# Fitting a minibinder to a bacterial N-acetyltransferase

This site on a bacterial N-acetyltransferase mixes oily side chains with charged ones across helices, strands and loops. A binder must cover the greasy parts without stranding polar groups, which need new partners when they lose their water.

The target sequence: MVASRLRLVDGTLELLQAAVQGRDALEALLRVPIAEGWEGFPEALPVLRSFYEASPQPQQWGSLLFITTDPPRLVGLGGFKGPPSADGVVEIGYAIAPAFRGQGLATDAVAQMLQRAFADPTVCAVEAHTLGSENPSTRVLQRAGFRKIAESDDLVEGPVWRWRIERPVR

The starting minibinder, 76 residues long: SEEERKKIIEEGELLVELVMQLKKGIDKELLERFYEIYKDEKFRRFYFKLFKFLMVSYEQAQEVLKLVDEEFGKEQ

Predicted starting complex, target first:
């Protein structure tokens, strides 16, 4: 397989409605094949659609669909968890379809999300959260240049690690 | 199951709505509905998976959980 790069496509009401309807509807709309498990957690799709029902257009700080460039295929879901905080911090999340993991795609998606975030001059840092253990997610963040800045006990998950990368110095 | 799937989706939708209410006042009926799903360990285990993709920050999600604990957790 020679998929080396992604393009990140903004979520919209139309795309999320198709995603909720199913793989065939989404494929017809996007005109690319859909990898099994691209959404990470299928139950999130109806919740995202509900969000976009109030705001149907692409959001600067919203969901992103990860499409490989050659050959084209939808392989992941992620994006921004809302606009920057008062301190200029934006948070991200992501997942890659199981068959496409271990190929650097998550790192590529994260790098592109960082480029988008830091294109906005109000953004000082990007953050992410992982379960508090060494795992593929922590390695992706480390490879993308994040550093762990906190460990906490989450009310639900137990250990959770907070990761941050600051705007590059010019 | 399909019933479990519906509850997971409802949990996520309630979380998003409650986060949107943080600055203007929490609807306690919605908070209670969220708690009724969230208190079951089965559905708590899906929380972090849902959160990963939703347009709410970790801090906002934690704030909702703290309100749940304050409203329903102290009596035990």
């Amino acid at each position: 397989m020679v998929a080396s790069r992604l393009r990140l496509v903004d979520g919209t009401l139309e795309l999320l409605q198709a995603a909720v309807q199913g793989r065939d509807a989404l494929e017809a709309l996007l005109r690319v094949p859909i990898a099994e498990g691209w959404e990470g957690f299928p139950e999130a799709l109806p919740v995202l659609r509900s969000f976009y029902e109030a705001s149907p257009q692409p959001q600067q700080w919203g969901s992103l669909l990860f499409i490989t460039t050659d050959p084209p295929r939808l392989v992941g879901l992620g994006g921004f968890k809302g606009p920057p905080s008062a301190d200029g911090v934006v948070e991200i999340g992501y997942a890659i379809a199981p068959a496409f993991r271990g190929q650097g795609l998550a790192t590529d998606a994260v790098a592109q999300m960082l480029q988008r975030a830091f294109a906005d001059p109000t953004v000082c840092a990007v953050e992410a959260h992982t379960l508090g253990s060494e795992n593929p997610s922590t390695r992706v963040l480390q490879r993308a240049g994040f550093r762990k800045i906190a460990e906490s006990d989450d009310l639900v998950e137990g250990p959770v690690w907070r990761w941050r990368i600051e705007r590059p110095v010019r | 199951s399909e019933e479990e799937r519906k509850k997971i989706i409802e949990e996520g939708e309630l979380l998003v709505e409650l986060v949107m209410q943080l600055k203007k006042g929490i609807d306690k009926e919605l908070l209670e509905r969220f708690y009724e799903i969230y208190k079951d360990e089965k559905f708590r285990r899906f929380y972090f998976k849902l959160f990963k993709f939703l347009m709410v920050s970790y801090e906002q999600a934690q704030e909702v959980l703290k309100l749940v604990d304050e409203e329903f957790g102290k009596e035990q």

All structures and binding outcomes here come from computation, with nothing measured. Each mutant is compared with the reference, the best design so far. Residues belong to the binder unless identified as the target's.

## 1. I8W + R44Y + F53L

This mutant is much less likely to bind, by the model. In helix 3, F53 lay among target G40, F41, A44, L77 and A95, whereas L53 reaches only target V47. Y44 loosens the old contact with target V156, while W8 keeps its partners. Lost packing is a plausible cause, but no single replacement can be blamed.

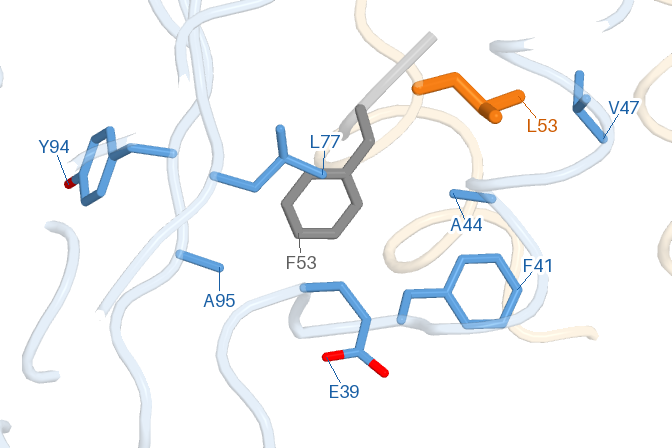
F53L near target F41, A44, V47 and L77, with the old side chain gray, the new one orange and target residues blue. Each close-up shows one of several predicted models, with close polar atoms joined by dashes; the description keeps to bonds found in a majority of the models.

## 2. E13L + Y47F + K49R

Computed binding holds about level. In helix 1, L13 still rests on target V47 but cannot hydrogen-bond to target S50 as glutamate did, so that bond appears dispensable. Position 47 remains peripheral, and R49 lies against target F41 as lysine did.

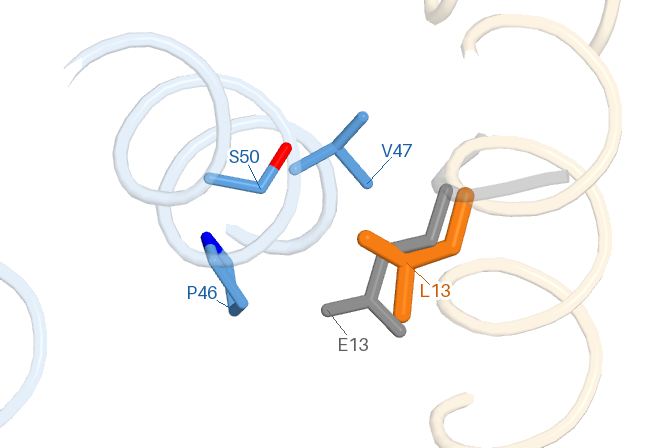
E13L beside target P46, V47 and S50.

## 3. Y38V + Y58S

These replacements are predicted to weaken binding greatly. V38, in helix 2, loses touch with target V156. In helix 4, S58 forms hydrogen bonds to target E91 and H129, but gives up tyrosine's contacts with target V160 and D154. The new bonds apparently cannot repay the loss of two large rings.

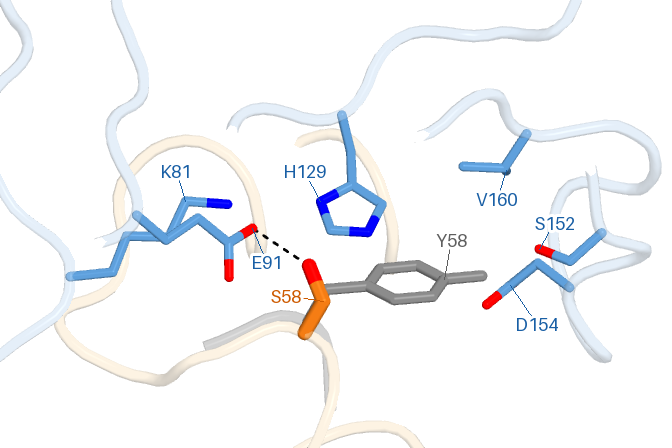
Y58S among target E91, H129, D154 and V160.

## 4. I8R + Y38E

The predicted effect is negative. R8 forms a salt bridge with target E43 but abandons target F41, and E38 has no steady partner. An exposed salt bridge competes with water, so it may be poor compensation for hydrophobic packing.

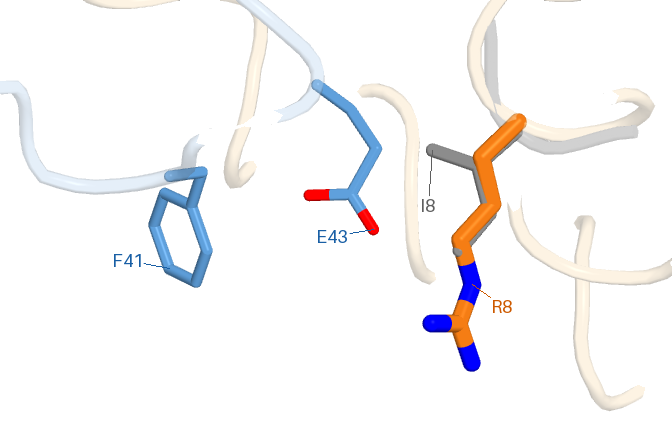
I8R next to target F41 and E43.

## 5. I9K + F48L + L50F

Computed binding goes down sharply. K9 leaves target E43 and brings a positive charge near target R49. In helix 3, the smaller L48 loses target H129, T130 and V160, while F50 also leaves target E43. The salt bridge from R5 disappears too. Repulsion and thinner packing could both contribute.

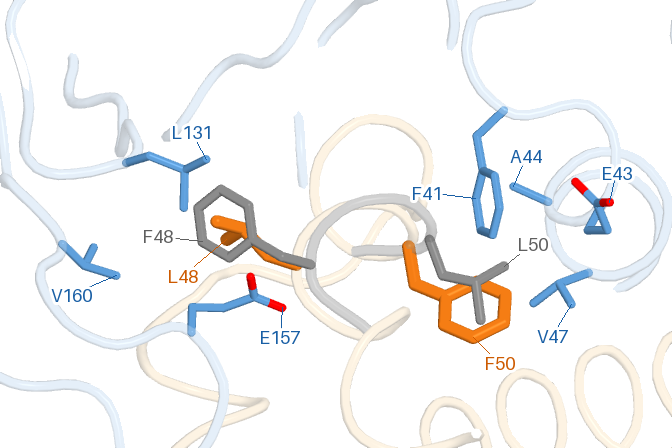
F48L and L50F with target F41, A44, L131 and V160.

## 6. F51Y + K52Q + M55Q

Predicted binding is essentially unchanged. Y51 only grazes target K81, on which phenylalanine rested, and position 52 stays marginal. In the loop after helix 3, Q55 keeps target F51 and trades methionine's other packing for a hydrogen bond to the backbone of target G82, perhaps an even exchange.

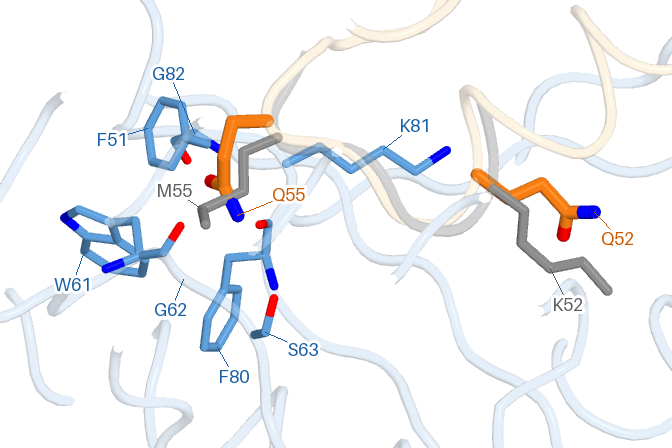
M55Q and K52Q around target F51, K81 and G82.

## 7. I9P + F48Y + F51Y

The result is a poorer predicted binder. Y51 hydrogen-bonds to target E91 and H129, but Y48 loses target H129, T130 and the backbone bond to target E157. P9 keeps its neighbours, yet R5 lets go of target E43, possibly because proline disturbs helix 1.

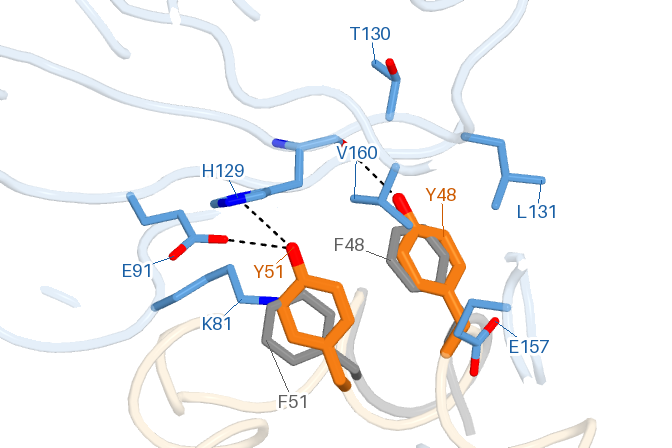
F48Y and F51Y near target E91, H129, L131 and E157.

## 8. F48L + K52Q

This pair is predicted to weaken binding. L48 again loses target H129, T130 and V160, while Q52 gains a hydrogen bond to the backbone of target H129. Since K52Q was tolerated in mutant 6, leucine's shorter reach is the likelier cause.

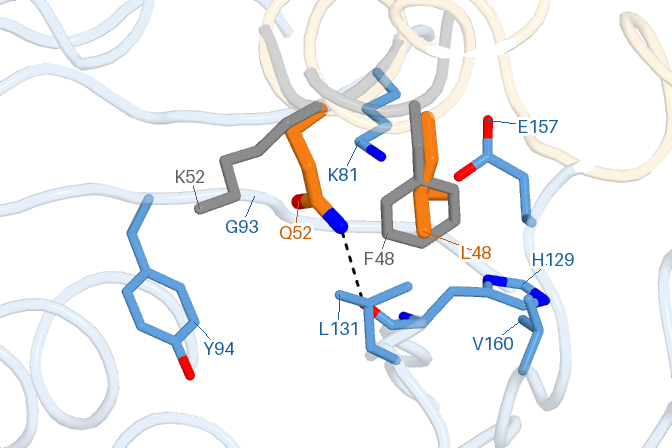
F48L and K52Q with target H129, L131 and V160.

## 9. L54Y + S57Q

By the model, this mutant is less likely to bind. In the loop, Y54 shifts from target V47 to target A44 and L48, and Q57 settles against target K81 and E91. Meanwhile F48 loses target H129 and F53 loses target L77, suggesting that the extra bulk unsettles neighbouring side chains.

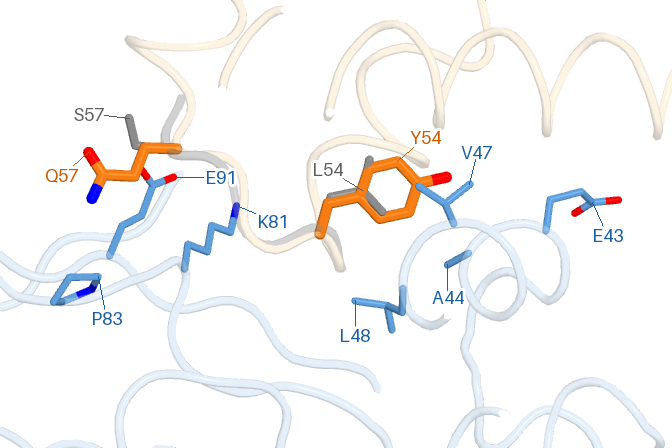
L54Y and S57Q near target A44, V47, K81 and E91.

## 10. E13I + F53L + M55P

Computed binding goes up, and this mutant becomes the reference. I13 lies against target V47 and S50. P55 meets target L48 and F51 and may stiffen the loop, while binder F51 gains a backbone hydrogen bond to target K81. Unlike in mutant 1, L53 stays among target G40, F41, A44 and L77, so its fit seems to depend on the accompanying replacements.

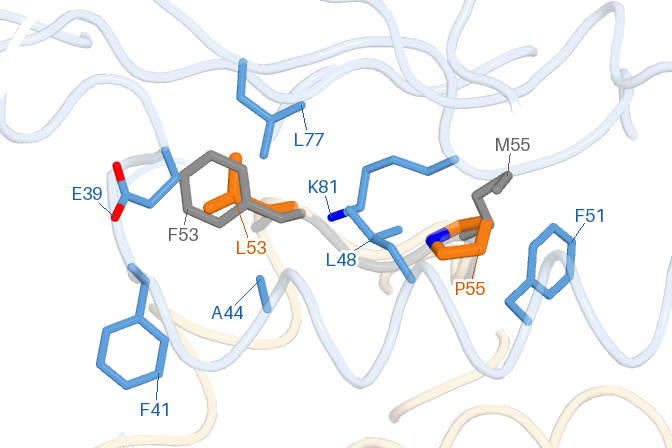
F53L and M55P among target F41, A44, L48, F51 and L77.

## 11. I9L + L54K

The predicted effect is strongly negative, and the model cannot place the binder reliably, leaving the new contacts unknown. L54 had rested on target V47 and L48, an unwelcoming spot for a charge, though I9L may also contribute.

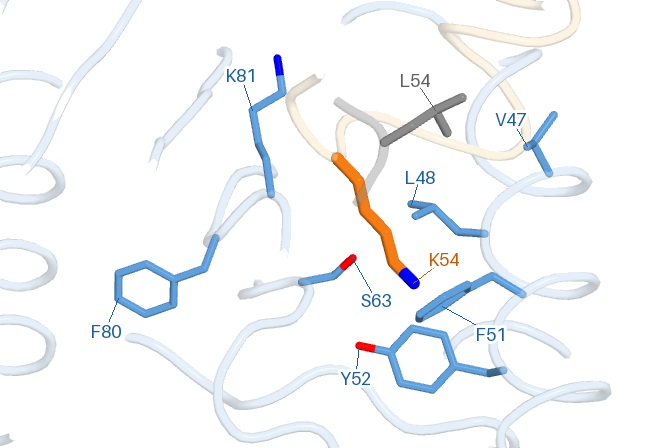
L54K overlaid on the reference pose, near target V47, L48 and F51.

## 12. F51V + K52N + L53F

This mutant is about as likely to bind as the reference, by the model. V51 keeps the backbone bond to target K81 without the packing, and N52 loses a hydrogen bond to the backbone of target Y94. F53 returns to its original pocket, which apparently accepts either hydrophobic residue.

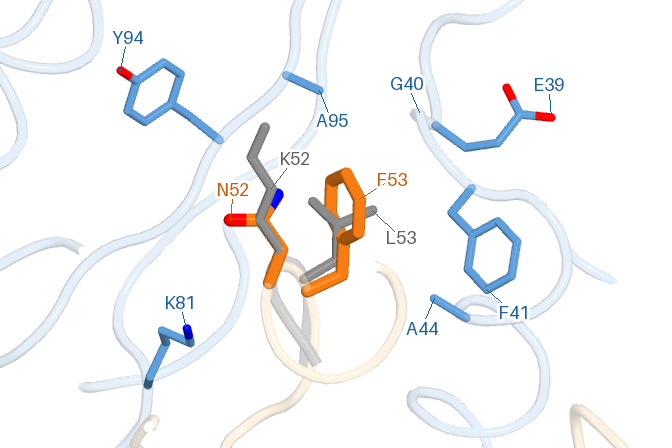
L53F and K52N beside target F41, A44, K81 and Y94.

## 13. F48R + S57T

The predicted effect is roughly neutral. R48 gives up most of phenylalanine's packing but forms a salt bridge with target E157, and T57 leans on target E91. These gains may offset the loss, so a ring at 48 does not look essential.

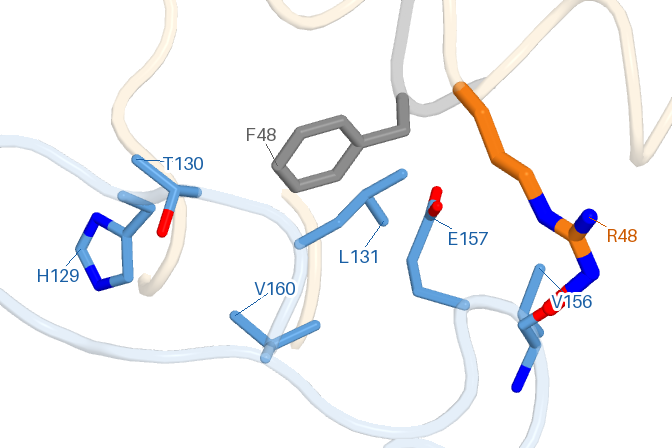
F48R near target H129, L131 and E157.

## 14. F48Y + V56D + Y58Q

Computed binding drops steeply, with no trustworthy placement of the binder. Q58 removes the ring that lay on target H129 and V160, and D56 adds charge to the loop. The parallel with mutant 3 casts suspicion on losing Y58, without isolating it.

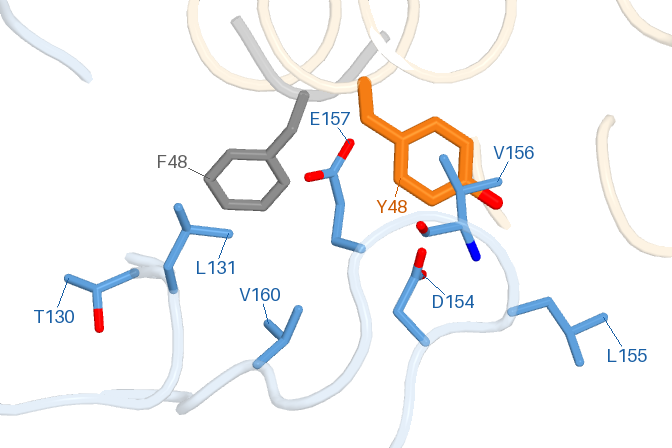
F48Y overlaid on the reference pose, near target L131, E157 and V160.

## 15. F48Y + L50M + P55N

Predicted binding stays much the same. Y48 loses target V160 but hydrogen-bonds to the backbone of target H129, and flexible M50 extends to target E43 and V47. N55 trades target L48 for hydrogen bonds to target S63 and the backbone of target F80. Tyrosine at 48 thus seems tolerable in this company.

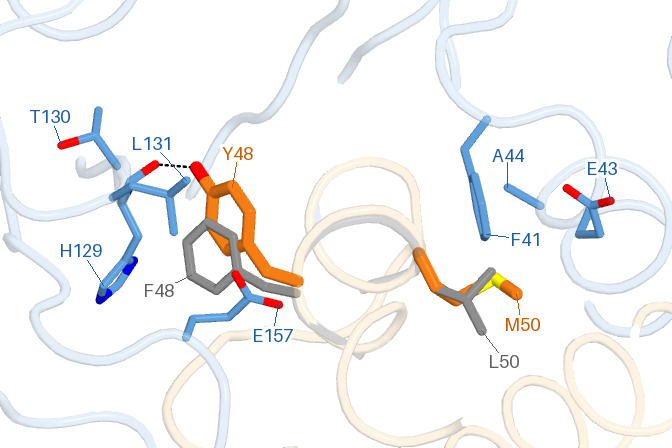
F48Y and L50M with target F41, E43, H129 and L131.

## 16. F51Y + Q62M

These replacements are predicted to strengthen binding, and both are kept. Y51 stays on target K81 while its hydroxyl bonds to target E91 and H129. In helix 4, M62 swaps a hydrogen bond to target D154 for packing on target D154 and L155, and Y58 switches its side-chain bond to target S152. F51Y brought no net gain in mutants 6 or 7, so the benefit may depend on M62 or the changed reference.

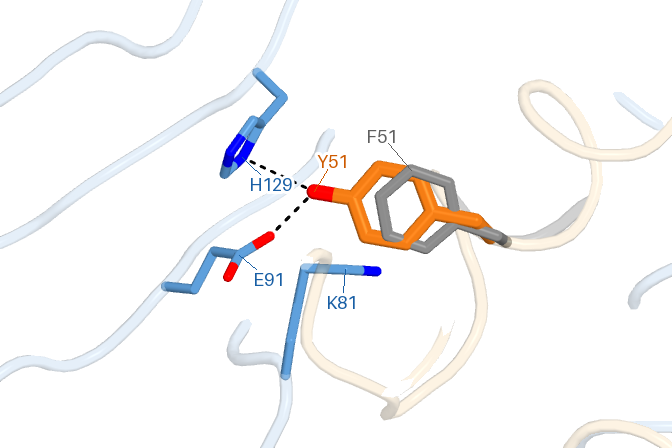
F51Y among target K81, E91 and H129.

## What this target wants

Mutant 16 is the best predicted binder overall, carrying E13I + F53L + M55P + F51Y + Q62M in a confidently modelled interface.

Its sequence: SEEERKKIIEEGILLVELVMQLKKGIDKELLERFYEIYKDEKFRRFYFKLYKLLPVSYEQAMEVLKLVDEEFGKEQ

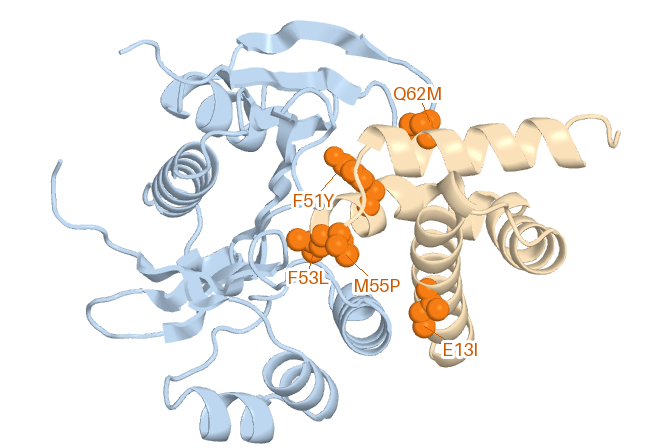
The final complex, with the target pale blue, the binder pale orange and side chains that differ from the start as orange spheres.

The predictions favor hydrophobic cover for the target's F41 loop and adjoining helix: isoleucine at 8 and 9, leucine or phenylalanine at 53, and leucine at 54, with R5 pairing with target E43. I13 and P55 suit this surface, though both positions accept polar residues.

Against the target's strands, they favor tyrosine at 58 and, in the final setting, at 51, combining packing with hydrogen bonds. F48 and M62 cover the region around target L155, although arginine or tyrosine can sometimes serve at 48.

The changes to avoid, mostly inferred from combined replacements, are losing Y58 or Y38, leucine at 48, proline at 9, tyrosine at 54, and positive charge at 8, 9 or 54. Extra hydrogen bonds alone do not reliably improve predicted binding, and they look most useful when the surrounding packing survives.